Nanobody design against a Mucoromycota CSD domain-containing protein

Target sequence: MTTSTSTTGPIRKLGHVKFFNSTKGYGFIIPTEPLVETIIGQPSIEVFVHHSAILGGGFKSLAEGEMVEYDLIQGPKGMQAANVSGPEGKPVRGDPNAHRPYHHYRYQRYI

Starting nanobody, numbered sequentially rather than by an antibody scheme: DVQLQASGGGSVQAGGSLRLSCVASQNLSRNAVWGWYRQVPGSQRERVALINRIDTYLAGSVEGRFTISRDNAKNSIYLQMNNLKPEDSAVYYCRAMWGSSYWGQGTQVTVSS

Folding the sequences together gives this model.
């Protein structure tokens, strides 16, 4: 895909989350289909994802292994995901541990 | 080296059901992504369903009719295909991704009207 076309829309891709560090707010996605065809013996290319790219409300996180749909764009550190959702536009699953704030339990402990 | 064996294909009338199975020759990581693809001669192989430890995907054309499942103890995945239509006729291939991609030989599904 060249950047010189009059069409500027991102291309939706499907992949799964290799990992996501909810404290640091980033992780990587492994695409389901290879970005470059016929790379024999080469591991799949990983796509960077920042929490700000995750669609939806609330605390933005991704669970290891969850399926995601995303736009593949060129970012400052290489290929990057944008507009990250679950498949077919569904909400992301997210990391259950990210929905249970560590500080919340510590506060309750000391009351 | 991982080998995948798909089975369970056959001929069925429209509205019928089939259950496909795919077994791996050795244990794969629980984080491996497994899937079913299908291909009609002369067309590109299309993604039908994916599954891993925590999530599943179904193509829109089969959602509500097909279910993918996994049995880690048997190193296997399954595709339950209900309410089959003639357009579901294809060779079905299983795939596993763990670092590399592994493909089964395929199993023919033929749905007659």
């Amino acid at each position: 895909m060249t950047t010189s076309t009059s069409t500027t829309g991102p291309i939706r891709k499907l992949g799964h989350v290799k990992f996501f560090n909810s404290t640091k707010g980033y992780g990587f996605i492994i695409p389901t289909e290879p970005l470059v065809e016929t790379i024999i013996g080469q591991p799949s290319i990983e796509v960077f994802v920042h929490h700000s790219a995750i669609l939806g409300g609330g605390f933005k996180s991704l669970a290891e292994g969850e399926m995601v749909e995303y736009d593949l764009i060129q970012g400052p550190k290489g290929m990057q995901a944008a507009n990250v959702s679950g498949p077919e536009g569904k909400p992301v699953r997210g990391d259950p541990n990210a929905h249970r704030p560590y500080h919340h339990y510590r506060y309750q402990r000391y009351i | 080296d991982v080998q995948l064996q798909a089975s369970g294909g056959g001929s069925v009338q429209a509205g019928g059901s089939l259950r496909l199975s795919c077994v791996a020759s050795q244990n794969l990581s629980r984080n491996a992504v497994w899937g079913w693809y299908r291909q009609v001669p002369g067309s590109q192989r299309e993604r039908v369903a994916l599954i891993n430890r925590i999530d599943t995907y179904l193509a829109g054309s089969v959602e509500g009719r097909f279910t993918i499942s996994r049995d880690n103890a048997k190193n296997s995945i399954y595709l339950q295909m209900n309410n089959l239509k003639p357009e579901d006729s294809a060779v079905y291939y299983c795939r596993a991704m763990w670092g590399s991609s592994y493909w089964g030989q395929g199993t023919q599904v033929t749905v007659s009207s």

All structures and outcomes here came from comparing predicted complexes, and none was measured.

1. The first mutant changed Y to V at position 57 in CDR2, where the tyrosine lay against target L14 and P87. It scored level with the starting design, which remained the incumbent. Valine kept P87 and traded L14 for target M67, suggesting that a smaller nonpolar group could serve here.

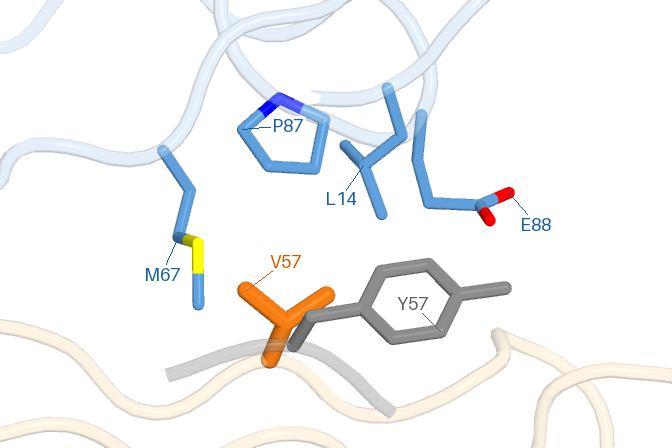
Y to V at position 57 near target L14, M67 and P87, with the old side chain gray, the new one orange and target residues blue. These views use one predicted model apiece and draw its polar contacts as dashes; the text follows the consensus of the predictions, so the two can differ.

2. Two CDR2 swaps came together: I to L at position 51, which grazed target M67, and I to R at position 54, which rested on target G65, E66 and R93. Predicted affinity fell. The mutant could not be placed reliably. Arginine may have been repelled by target R93, but neither swap was tested alone.

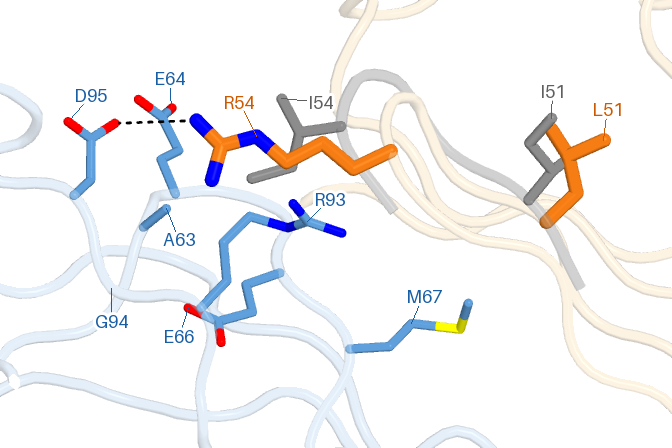
The swaps at 51 and 54, with target E66, M67 and R93.

3. This mutant paired R to Q at position 53, just brushing target E64, with D to P at position 55. The aspartate lay against target E66 and M67, hydrogen-bonded to the M67 backbone and formed a salt bridge with R93. The pair scored far below the incumbent, with no dependable binding mode. Proline lacks a polar side chain and restricts the backbone, so it was the likelier cause.

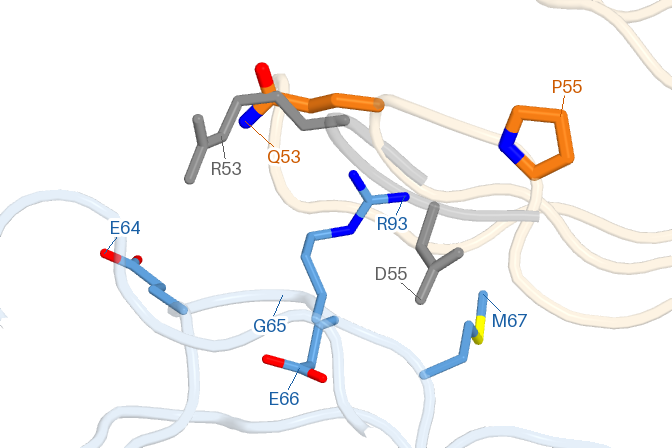
The swaps at 53 and 55, with target E64, M67 and R93.

4. Next came V to K at position 33 in CDR1, where valine contacted target H16, and R to T at position 53, at the edge of target E64. The mutant scored below the incumbent, and its placement was uncertain. A charge beside the target's nonpolar I30 and M67 may have been costly, though the two effects could not be separated.

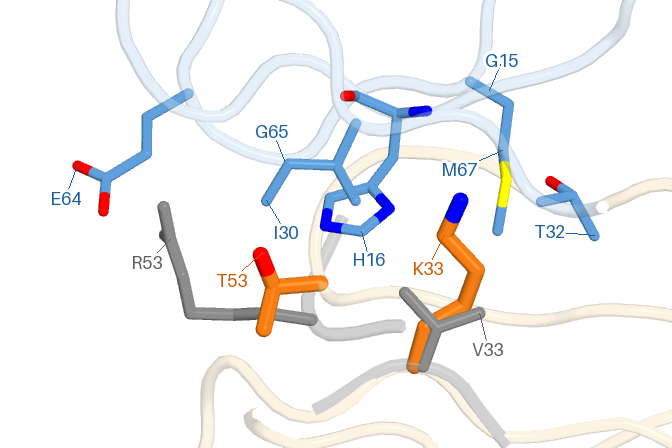
The swaps at 33 and 53, with target H16, I30, E64 and M67.

5. I to P at position 54 was combined with D to K at position 55, replacing two residues that gripped target G65 to M67 and R93. Predicted affinity fell sharply, and no credible complex emerged. Proline could have distorted the loop, or lysine could have turned attraction to target R93 into repulsion.

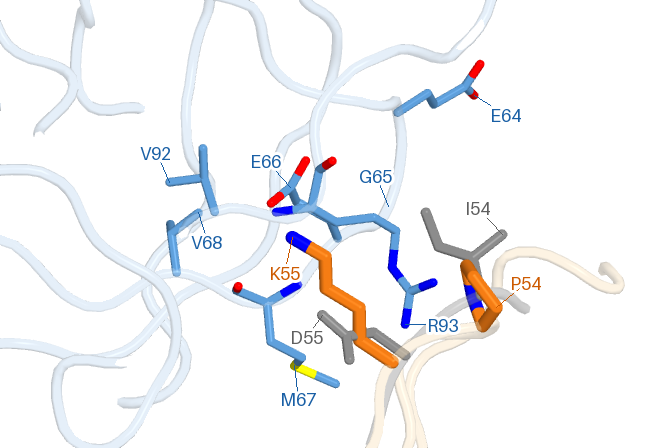
The swaps at 54 and 55, with target E66, M67 and R93.

6. The valine touching target H16 was then changed alone, V to I at position 33. Predicted affinity rose, and this mutant became the incumbent. The binder shifted, with I33 against target L14, T32 and M67 and binder L50 reaching target P87. Framework R47 exchanged its salt bridge to target E33 for bridges to E69 and E88, while framework Y37 lost its hydrogen bond to E33. The extra carbon probably filled the nonpolar patch better.

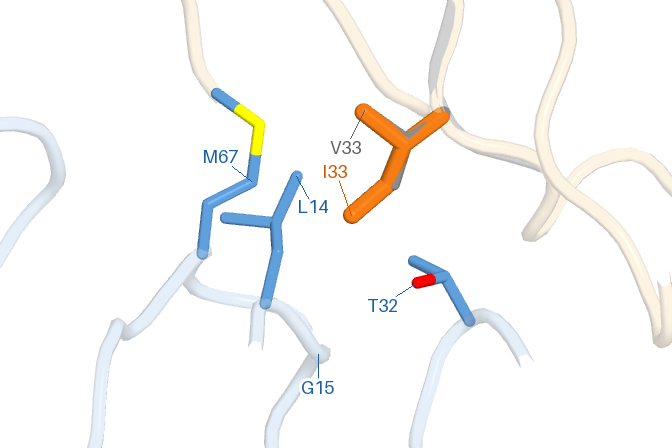
V to I at position 33, with target L14, T32 and M67.

7. The swap L to Y at position 58 replaced a CDR2 residue in marginal contact with target K90. Predicted affinity held steady, and the incumbent stayed. Y58 hydrogen-bonded to K90 through its backbone, which suggested that the ring itself added little.

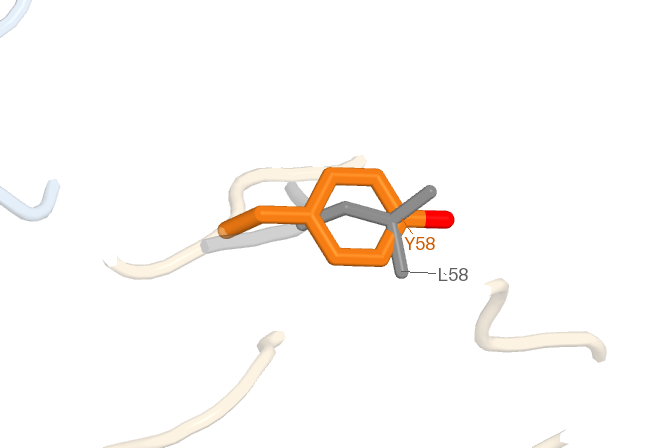
L to Y at position 58, with no target residue near enough to draw.

8. In CDR2, T to V at position 56 altered a residue that only skimmed target M67. The mutant tied with the incumbent and was not kept. Valine made the same faint contact, so the threonine hydroxyl seemed dispensable.

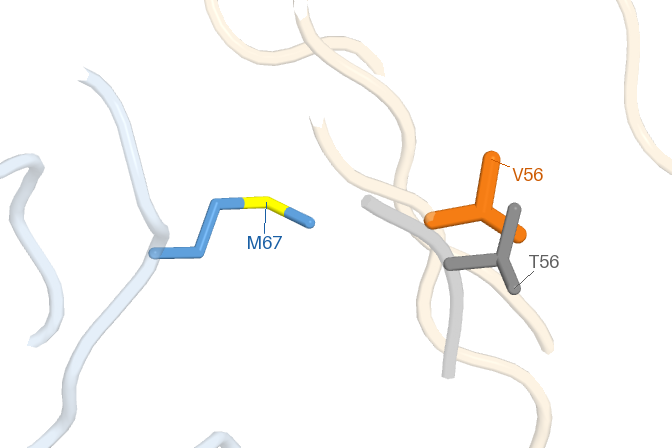
T to V at position 56, with target M67.

9. In CDR3, M to T at position 97 replaced a side chain lying across target L14 and T32. This scored far below the incumbent, and the prediction gave no trustworthy arrangement. Short, polar threonine probably could not cover the surface that flexible methionine did.

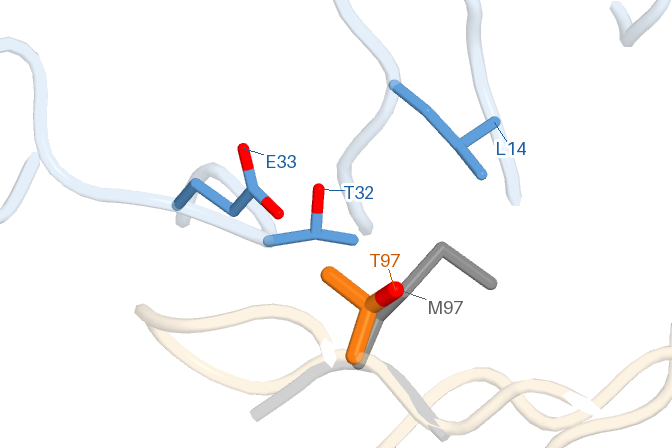
M to T at position 97, with target L14, T32 and E33.

10. The swap I to A at position 33 trimmed the residue contacting target L14, T32 and M67. Predicted affinity dropped steeply, leaving the binder without a well-defined position. Since isoleucine beat valine and alanine fell far short of isoleucine, this site appeared to reward nonpolar bulk.

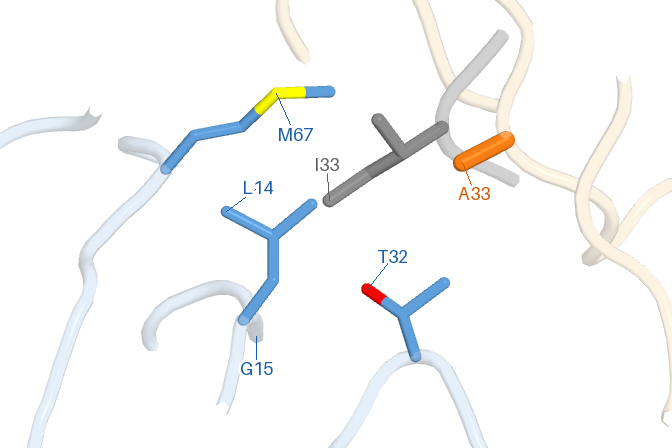
I to A at position 33, with target L14, T32 and M67.

11. The CDR3 serine that brushed target E33 was replaced, S to D at position 101. The mutant scored below the incumbent. Aspartate only grazed target P34, binder I33 and M97 both lost target L14, and binder L50 lost P87. Repulsion from target E33 may have nudged the binder off its nonpolar contacts.

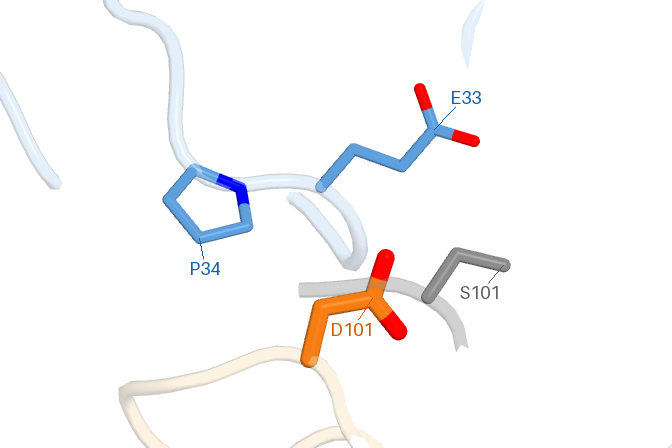
S to D at position 101, with target E33 and P34.

12. Y to L at position 57 replaced a ring that now lay along target P87, E88 and K90. The score came in far below the incumbent's, with no reliable docking. Valine had been tolerated here before the binder shifted, so size alone was an unlikely reason, and the contacts did not explain the loss.

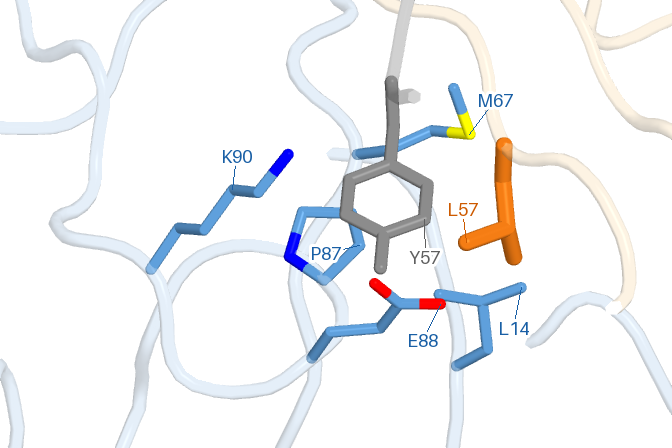
Y to L at position 57, with target P87, E88 and K90.

13. In CDR3, G to L at position 99 changed a residue that shared a backbone-to-backbone hydrogen bond with target T32. The mutant scored above the incumbent and replaced it. Leucine gave up that bond and settled against target P43. Added nonpolar contact, or a less flexible loop, may have outweighed the loss.

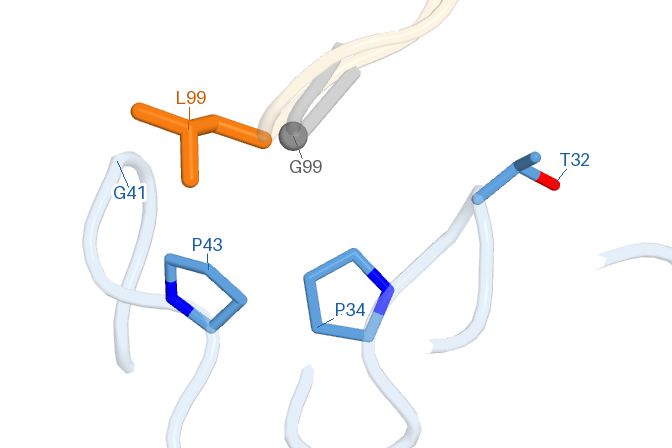
G to L at position 99, with target T32, P34 and P43.

14. I to V at position 54 shortened a residue that contacted target G65 and E66 and hydrogen-bonded through its backbone to R93. Predicted affinity was essentially unchanged, so isoleucine stayed. Valine retained only G65, and binder D55 lost target M67, apparently at little cost.

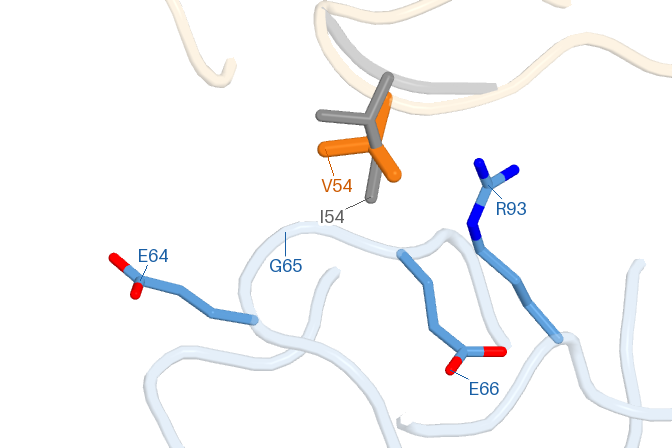
I to V at position 54, with target G65, E66 and R93.

15. This mutant combined D to Q at position 55, by then touching only target M67, with W to N at position 98, a CDR3 residue resting on target H16. Predicted affinity rose, making it the new incumbent. Q55 contacted target E66, M67 and R93 and hydrogen-bonded to the M67 backbone, while N98 merely grazed T32. Binder R30 and R53 gained salt bridges to target E64, though binder L99 left P43 and binder I54 lost its bond to R93. A longer, neutral side chain may have suited the acidic surroundings of position 55, but neither swap could be credited alone.

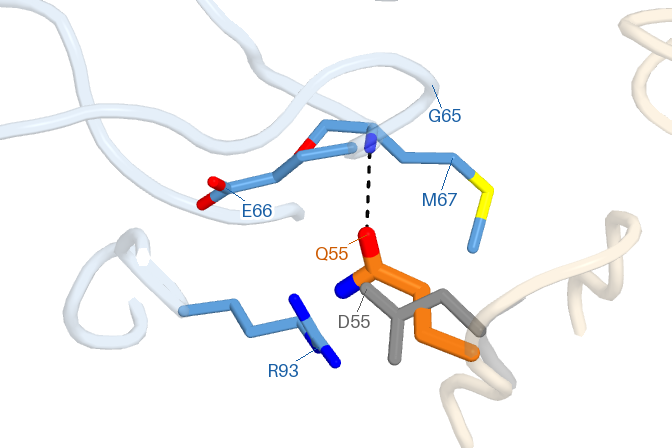
D to Q at position 55, with target E66, M67 and R93.

16. R to D at position 53, which formed a salt bridge with target E64, accompanied Y to A at position 57, which lay on target P87, E88 and K90. The pair scored on a par with the incumbent and was not carried forward. D53 made no lasting contact, A57 kept only P87, and binder R30 also lost target E64, while binder I54 regained its backbone bond to R93. Neither the E64 bridges nor the ring seemed essential, which left the result with leucine at 57 unexplained.

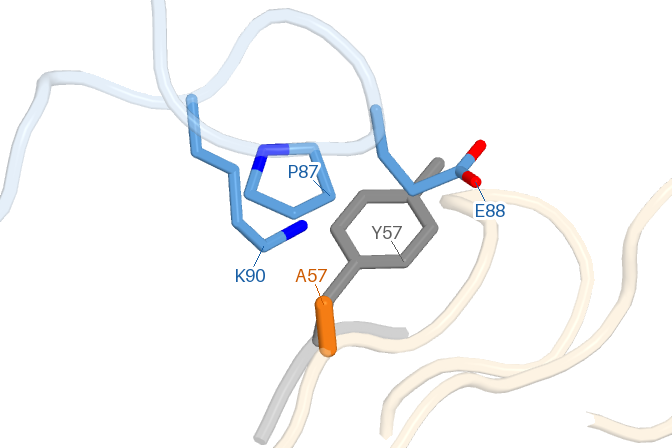
Y to A at position 57, with target P87, E88 and K90.

17. I to V at position 54 was tried in this background, where isoleucine touched target G65, E66 and R93. The score matched the incumbent's, and the swap was dropped. Valine lost E66 but formed a backbone hydrogen bond to R93, while binder Q55 lost R93. Either branched side chain appeared adequate.

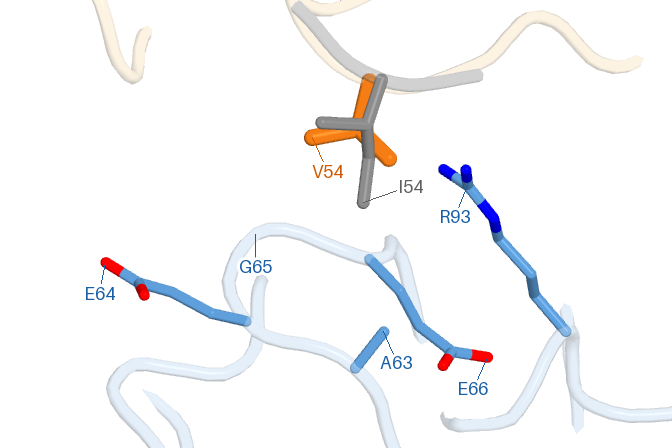
I to V at position 54, with target G65, E66 and R93.

The best design was mutant 15, carrying I33, Q55, N98 and L99. It scored far above the start, with moderate confidence in its predicted interface.

Final sequence: DVQLQASGGGSVQAGGSLRLSCVASQNLSRNAIWGWYRQVPGSQRERVALINRIQTYLAGSVEGRFTISRDNAKNSIYLQMNNLKPEDSAVYYCRAMNLSSYWGQGTQVTVSS

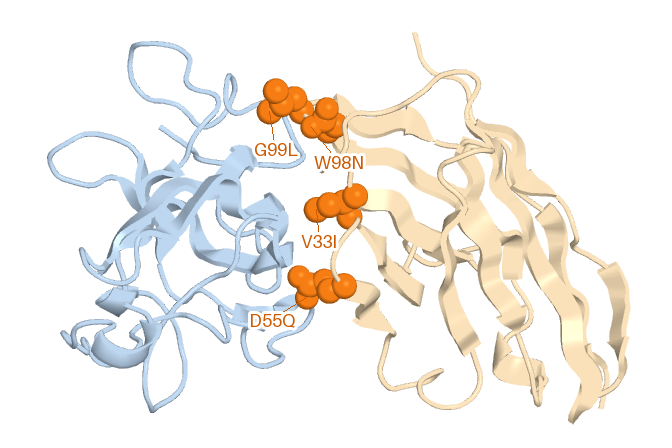
The final complex, with the target pale blue, the binder pale orange and side chains that differ from the start as orange spheres.

The predictions favored nonpolar cover of target L14, M67 and P87, supplied by binder I33, L50 and M97. Isoleucine at 33 and methionine at 97 had the firmest support. Leucine was preferred to glycine at 99, where it finally lay against target I30. Along target G65 to M67 and R93, the favored arrangement had N52, isoleucine or valine at 54, and a hydrogen-bonding Q55, introduced together with N98.

Around this core, binder R47 paired with target E69 and E88, binder R95 with target E33, and binder E63 with target K90, though none of these was tested by a swap. Binder positions 56 and 58 tolerated the swaps tried, and the bridges to target E64 appeared optional. The predictions disfavored alanine at 33, threonine at 97, leucine at 57 and aspartate at 101. With evidence only from paired swaps, they also cautioned against lysine at 33 and against proline or positive charge at 54 and 55.